Reading a Binder Interface: A Minibinder Against an Acylphosphatase-like Domain

The target is an acylphosphatase-like domain-containing protein from an unclassified member of the Bacteroidota; the sequence shown may be one domain of it. The binder is a 76-residue minibinder. Everything here is computed, not measured: structures are predicted, and each verdict on binding is drawn from those models.

Target sequence: MKKHLNIYIEGELNNTDFNFYSQTGAYKFDIHAVYKNGDSVHVDLEAEGNEEDLNSYVEYLKTGPLRKHINLFRVEEDKFIGIDGFMSLKVHKDEFTFKQKVQNLFKKKLSK
Starting binder sequence: SEIERAVRKSIDDTEEAVPGFRYVSAEIHELESRGRIAYLVPVRFRSREHRVLLLLLYRYIDGRLEVDSLNLVVLN

The predicted pose of the binder on its target:
């Protein structure tokens, strides 16, 4: 049975490095996720998978190379919504055209 | 290699689709989980004023490497 977790992380995080680390783990544990918000001090993640895989993913995130910089790690269960793949939502306005065109470029391939 | 050709095609397709952004670099990371191989490839592009990181996940689908997931990370 698939579940949904909201994951909230605060600390001195390198958003690029932690985003890559998060996507790597999502592949390893068969997690589908949305990286909703990320800056140098906050990461908000929605993650979906079966309970066992989600527990492994949470532990993976807690014990990564940036673990000493994590000041808060909070997890809440929420309603399953059917996230597909791994994506980041927050972009600067100036990158919006790039994001839209690239998403359209790969859109049909990602439907599988 | 197969992954290098797939990445080059994705880069070329992206540059064609988004004029004004040029390829900078790519890193190919091989991942293995549960008997399956995939590649997570951060690809950097830049324009005159912006830089973006496109994280592409390639998996084997019907014996061919295909982009399975697209993740765009904002850079300054």
């Amino acid at each position: 049975m698939k579940k949904h977790l909201n994951i909230y992380i605060e600390g001195e995080l390198n958003n690029t490095d932690f985003n890559f680390y998060s996507q790597t783990g999502a592949y390893k544990f068969d997690i589908h996720a949305v990286y909703k918000n990320g800056d140098s001090v906050h990461v908000d993640l929605e993650a979906e998978g079966n309970e066992e895989d989600l527990n492994s993913y949470v532990e993976y995130l807690k014990t990564g190379p940036l673990r000493k910089h994590i000041n808060l790690f909070r997890v809440e269960e929420d309603k399953f919504i059917g996230i597909d793949g791994f994506m980041s939502l927050k972009v600067h306005k100036d990158e919006f055209t790039f994001k839209q065109k690239v998403q359209n470029l790969f859109k049909k391939k990602l439907s599988k | 290699s197969e992954i290098e050709r797939a990445v080059r095609k994705s880069i070329d397709d992206t540059e064609e689709a988004v004029p004004g952004f040029r390829y900078v670099s790519a890193e190919i990371h091989e991942l293995e989980s549960r008997g399956r191989i995939a590649y997570l490839v951060p690809v950097r592009f830049r324009s005159r004023e912006h830089r973006v990181l496109l994280l592409l996940l390639y998996r084997y689908i019907d014996g061919r490497l295909e982009v399975d997931s697209l993740n765009l990370v904002v850079l300054n």

The site lies mainly on helical parts of the target, N15 to K28 and D94 to L110, with strand residues F86 and S88 beside them. It offers greasy and aromatic side chains (F20, Y27, F98, V102, L105, F106), polar ones (N19, Q23) and many lysines (K28, K99, K101, K109). Edits are always in the binder, and each candidate is compared with the baseline, the best design so far. The baseline is first the starting design.

1. Candidate 1 carries L57F+V67P. L57, on the third strand, rests against the target's Y27; V67, on the fourth, rests against F106. Is binding lost with this pair? Prediction: Yes, binding declines. The model doesn't place the edited binder reliably, so no new contacts can be read and the contacts don't explain the drop. Neither edit can be blamed alone. The baseline stays.

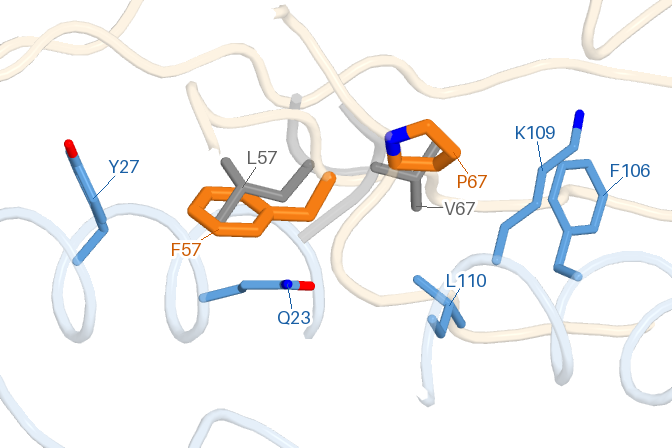
L57F and V67P in close-up, old side chains gray, new ones orange, and target residues including Y27 and F106 blue. Each close-up shows one of several predicted models, with close polar atoms joined by dashes; the text counts only contacts that most of the models share.

2. Candidate 2 carries L55K+L70F. L55, on the third strand, covers the target's F20, while L70, on the fourth, nestles among V102, Q103 and F106. Does the pair compromise recognition of the target? Prediction: Yes, recognition is compromised. The new contacts can't be trusted. One plausible inference is that a charged lysine suits greasy F20 poorly, though L70F may matter as much. The baseline is unchanged.

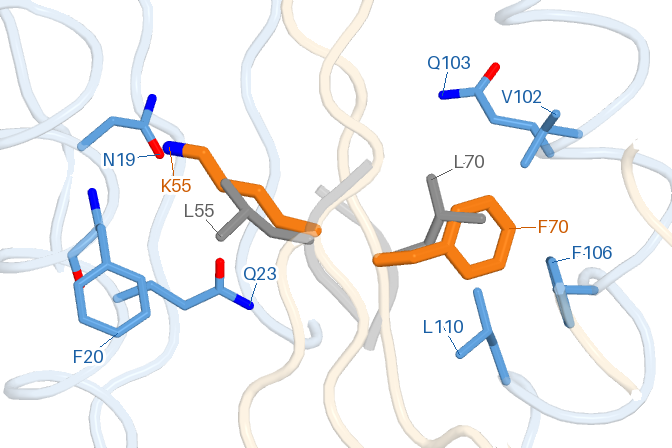
L70F and L55K laid onto the earlier design's pose, near target residues F20, V102 and F106.

3. Candidate 3 carries L40M+L55I. L40, on the second strand, touches the target's F20, Q23 and T24; L55 again covers F20. Gain, loss or no change? Prediction: Loss. Both replacements are still greasy, so polarity offers no explanation, and the predicted placement is too uncertain to supply another. The starting design remains the baseline.

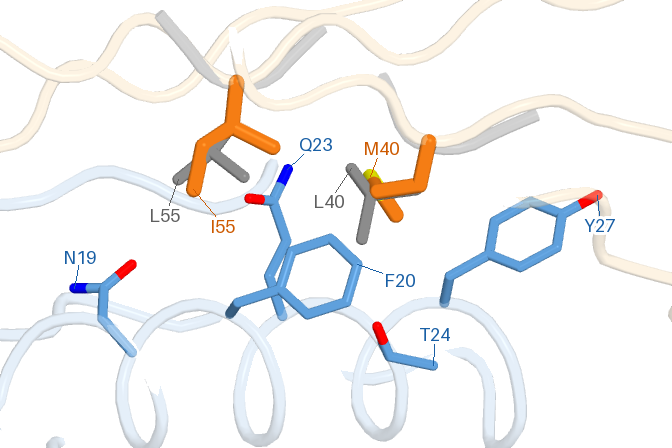
L40M and L55I beside target residues F20, Q23 and T24.

4. Candidate 4 carries N71I+L72Y, neighbors on the fourth strand. N71 hydrogen-bonds to the target's N19, Q23 and S88 and touches F86 and M87; L72 lies against F98 and K99. Is binding lost when both change? Prediction: No, it's preserved, at about the same level. I71 gives up the hydrogen bonds but still touches N19, Q23 and F86, and Y72 keeps only K99. L70 loses F106 and H50 loses D94, while L53 gains T16, L55 gains N19 and S69 gains F86. Those new contacts may offset the losses. The candidate is not carried forward.

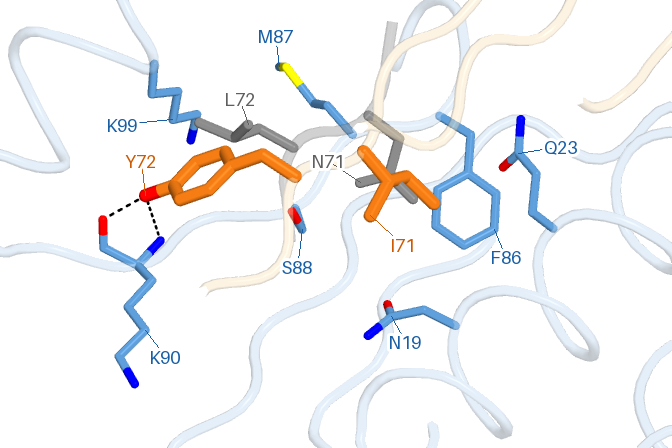
N71I and L72Y near target residues N19, Q23, F86 and K99.

5. Candidate 5 carries L70A+L75K. L70 sits among the target's V102, Q103 and F106; L75, in the C-terminal loop, only grazes T16. Does the pair compromise recognition? Prediction: Yes, and severely. No dependable arrangement emerges. Alanine is much smaller than leucine, so a likely reason is lost greasy contact at position 70, but L75K came with it. The baseline holds.

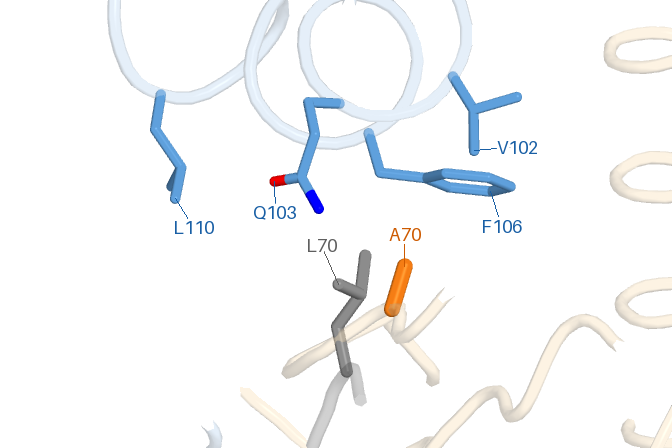
L70A beside target residues V102, Q103 and F106.

6. Candidate 6 carries L31G+L70N+L72R. L31, on the first strand, touches the target's T24 and Y27; L70 meets V102, Q103 and F106; L72 meets F98 and K99. Gain, loss or no change from the three together? Prediction: A large loss. The modelled interface is not reliable enough to read. All three edits remove a greasy side chain from a largely greasy surface, which probably hurts, but their shares can't be separated. The baseline is still the starting design.

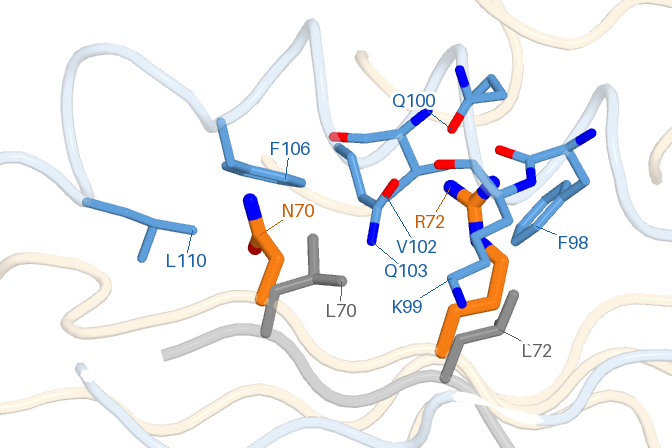
L72R and L70N laid onto the earlier design's pose, near target residues F98, K99, V102 and F106.

7. Candidate 7 carries S33A+V67P. S33, on the first strand, touches the target's Y27 and K28, and its side chain hydrogen-bonds to the backbone of K28. V67 lies against F106. Is binding lost with these edits? Prediction: No, it's gained. A33 gives up the hydrogen bond but still touches Y27 and K28, and P67 still meets F106. Elsewhere R34 reaches F29, L56 reaches F106, and R36 forms a salt bridge with D30, which may help repay the lost bond. Both edits carry forward into the new baseline.

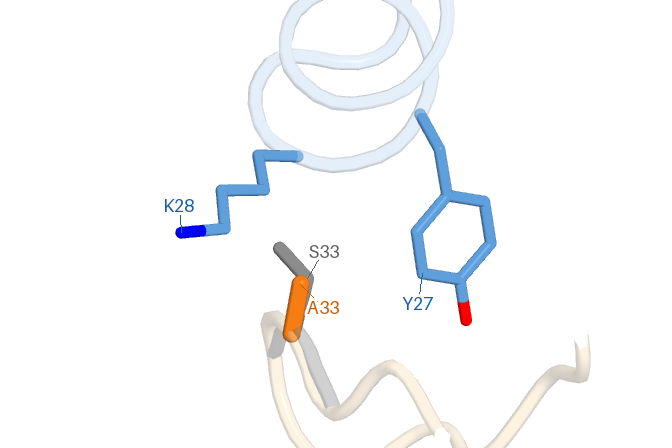
S33A beside target residues Y27 and K28.

8. Candidate 8 adds S69Y+L72I+N76Q to that baseline. On the fourth strand, S69's side chain hydrogen-bonds to the backbone of the target's F86, and L72 touches F98 and K99. N76, near the C-terminus, lightly brushes E95. Does this trio compromise recognition? Prediction: Yes, badly. Y69 now lies against D84 and G85, Q76 has no lasting contact, and I72 keeps F98 and K99 while adding V102. The lost hydrogen bond at 69 is a reasonable suspect, not a proven one. The baseline stays.

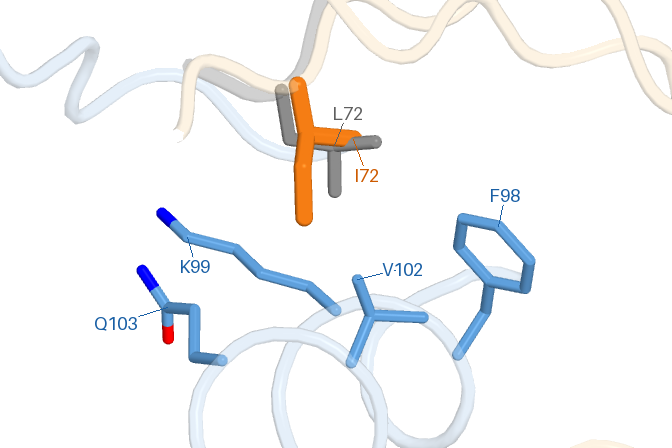
L72I beside target residues F98, K99 and V102.

9. Candidate 9 carries R34K+L57F. R34, in a loop, makes salt bridges with the target's D30 and D53 and touches F29; L57 lies against Y27. Gain, loss or no change? Prediction: A large loss. Lysine keeps arginine's positive charge, so charge alone doesn't account for the result, and without a trustworthy pose the contacts can't either. The baseline keeps R34 and L57.

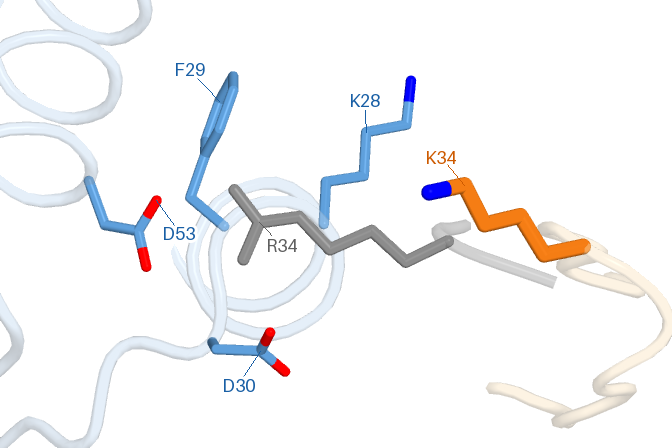
R34K laid onto the earlier design's pose, near target residues F29, D30 and D53.

10. Candidate 10 carries D13K+V18A+L31V. D13, on the binder's helix, touches the target's L105; V18, in the loop that follows, touches F98 and K101; L31 touches T24 and Y27. Is binding lost with all three? Prediction: Yes, by a wide margin. K13 still touches L105, A18 keeps only F98, and V31 holds T24 and Y27 while adding K28. R34 loses F29, R36 its salt bridge with D30, and V73 its contact with N19. Swapping a negative charge for a positive one near a lysine-rich helix may contribute. The baseline is unchanged.

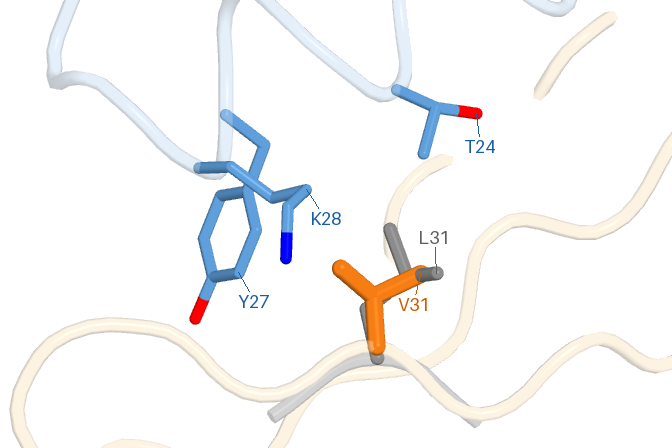
L31V beside target residues T24, Y27 and K28.

11. Candidate 11 carries S10T+I37V+L55N. S10, on the helix, touches the target's F106; I37, on the second strand, makes slight contact with Y27; L55 covers F20. Does the trio compromise recognition? Prediction: No, recognition is about the same. T10 and V37 keep their partners, whereas N55 leaves F20 for faint contact with N19 and Q23, and V73 loses N19. This suggests that the greasy contact between position 55 and F20 is not indispensable. The baseline remains as it was.

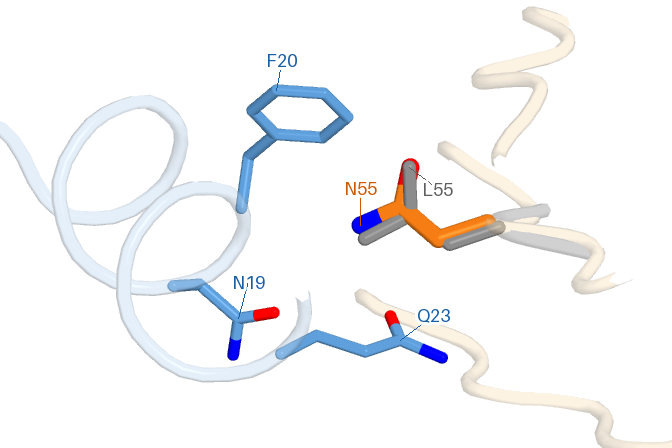
L55N beside target residues N19, F20 and Q23.

12. Candidate 12 carries L40W+L56F+L70Y. L40 touches the target's F20, Q23 and T24; L56, on the third strand, meets F106; L70 meets V102, Q103 and F106. Gain, loss or no change from three aromatic replacements? Prediction: A large loss. The complex can't be modelled with confidence. Each new side chain is bulkier than leucine, so crowding is possible, but which edit matters most is unknown. The baseline stays.

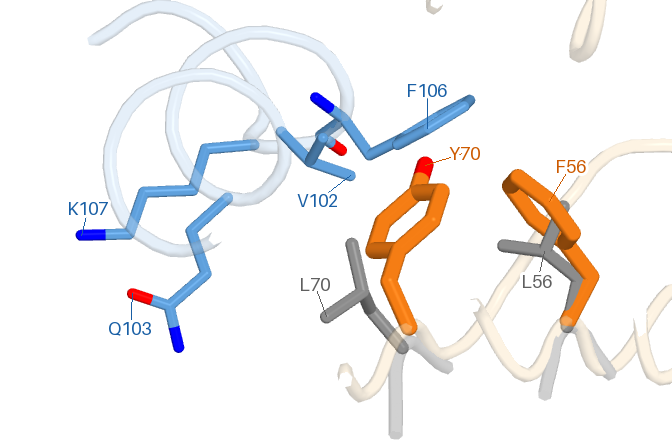
L70Y and L56F laid onto the earlier design's pose, near target residues V102, Q103 and F106.

13. Candidate 13 carries V18A+A33S, the second restoring the original serine. V18 touches the target's F98 and K101; A33 touches Y27 and K28. Is binding lost with this pair? Prediction: Yes, binding declines sharply. S33 recovers its side-chain hydrogen bond to the backbone of K28 and still touches Y27. A18 now meets F106 instead of F98 and K101, S10 loses F106, and R34 loses F29. Alanine's smaller greasy surface at 18 may be part of the cost. The baseline keeps V18 and A33.

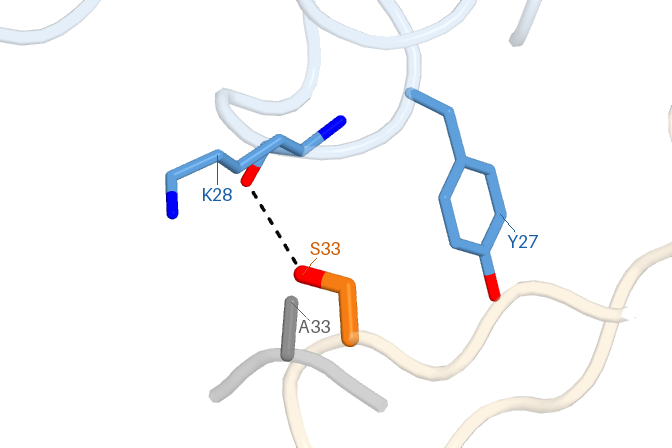
A33S beside target residues Y27 and K28.

14. Candidate 14 carries R34G+N76F. R34 makes salt bridges with the target's D30 and D53 and touches F29; N76 only grazes E95. Does the pair compromise recognition? Prediction: Yes, heavily. The new interface can't be read reliably. Glycine has no charge to offer the two aspartates, which probably hurts, although R34K kept the charge and also fared badly in its own pairing. The baseline is retained.

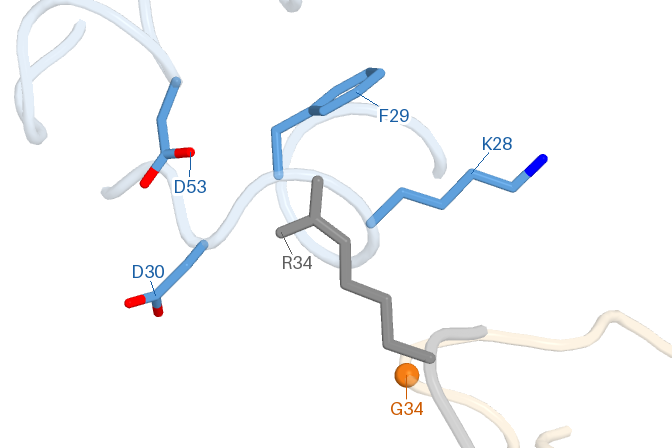
R34G near target residues F29, D30 and D53.

15. Candidate 15 carries L40A+L57F+V73I. L40 touches the target's F20, Q23 and T24; L57 touches Y27; V73, in the loop after the fourth strand, touches N19. Gain, loss or no change? Prediction: A large gain. The binder's pose shifts. A40 keeps only F20, F57 touches T24 and Y27, and I73 reaches T16, N19 and F20. E32's backbone hydrogen-bonds to K28, R34's side chain bonds to the backbone of Y27, and L54 meets F98; L31 loses T24 and Y27, and R34 loses F29. L57F failed twice in other company, so the smaller A40 may help accommodate the larger ring, though no candidate isolates this. All three edits join the baseline.

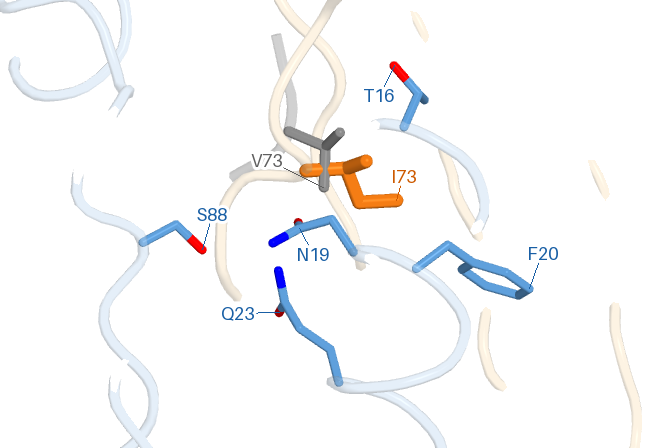
V73I beside target residues T16, N19 and F20.

16. Candidate 16 carries L56I+R59K+P67V, the last restoring the original valine. L56 and P67 touch the target's F106, while R59, on the third strand, makes marginal contact with Y27. Is binding lost with these edits? Prediction: Yes, by a large margin. V67 still meets F106 and K59 stays marginal, but I56 has no lasting contact. F57 gains Q23, N71 a hydrogen bond to Q23, and L72 F98; T14 and F45 lose F98, and H50 loses D94. The lost contact at 56 is a plausible factor. The baseline stands.

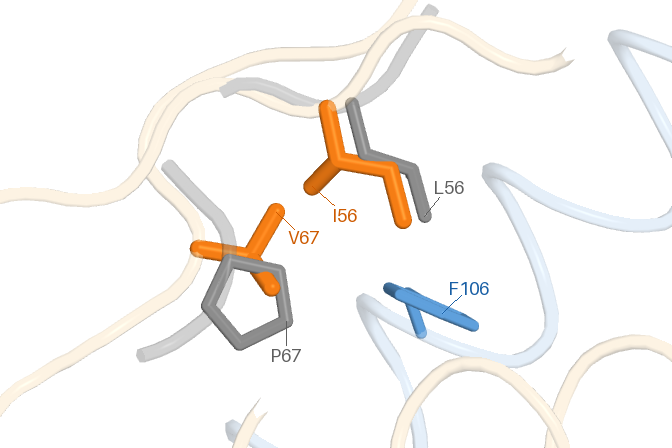
P67V and L56I beside target residue F106.

The overall best is therefore candidate 15, the starting design with S33A+V67P+L40A+L57F+V73I. It is predicted to bind far better than the start, through a confidently modelled interface.

Final binder sequence: SEIERAVRKSIDDTEEAVPGFRYVSAEIHELEARGRIAYAVPVRFRSREHRVLLLLFYRYIDGRLEPDSLNLIVLN

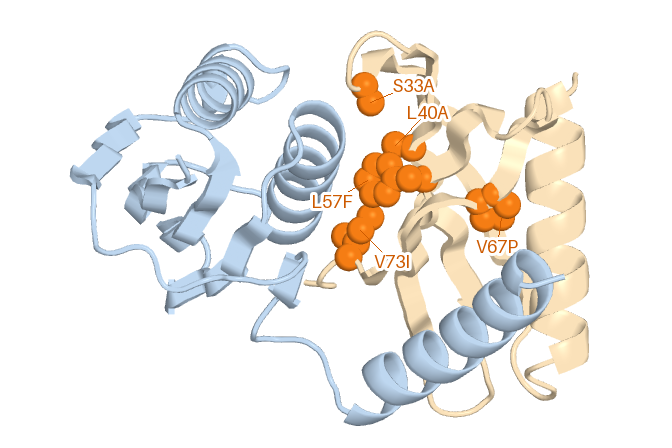
The whole final complex, target pale blue and binder pale orange, with side chains that differ from the start as orange spheres.

What does this target want from a binder? The predictions favor greasy side chains over its greasy helical surface. L70 meets V102 and F106, L56 and P67 meet F106, and V18, F45, V52 and L54 meet F98. Leucine at 70 looks hardest to replace: phenylalanine, alanine, asparagine and tyrosine all accompanied losses, though never alone. Keeping L56 and V18 is also favored, with the same caution.

Around Y27 and F20, size seems to matter. The best design pairs a small A40 with an aromatic F57, while I73 covers T16, N19 and F20. These three arrived together, so they are best treated as a set. A33 suits the spot by Y27 and K28. Position 55 is more forgiving, since asparagine there came with little change.

Polar groups do useful work at the edges. In the final model D13 forms a salt bridge with K109, H50 hydrogen-bonds to D94, N71 to K99, and N76 to T16. Arginine is favored at 34, where lysine and glycine both accompanied large losses.

The predictions advise against placing positive charge near the target's lysines, thinning the greasy contacts at 18 and 70, or adding bulk at 40, 56 and 70 together. Because edits were always tried in groups, each lesson is a lead to test singly, not a rule.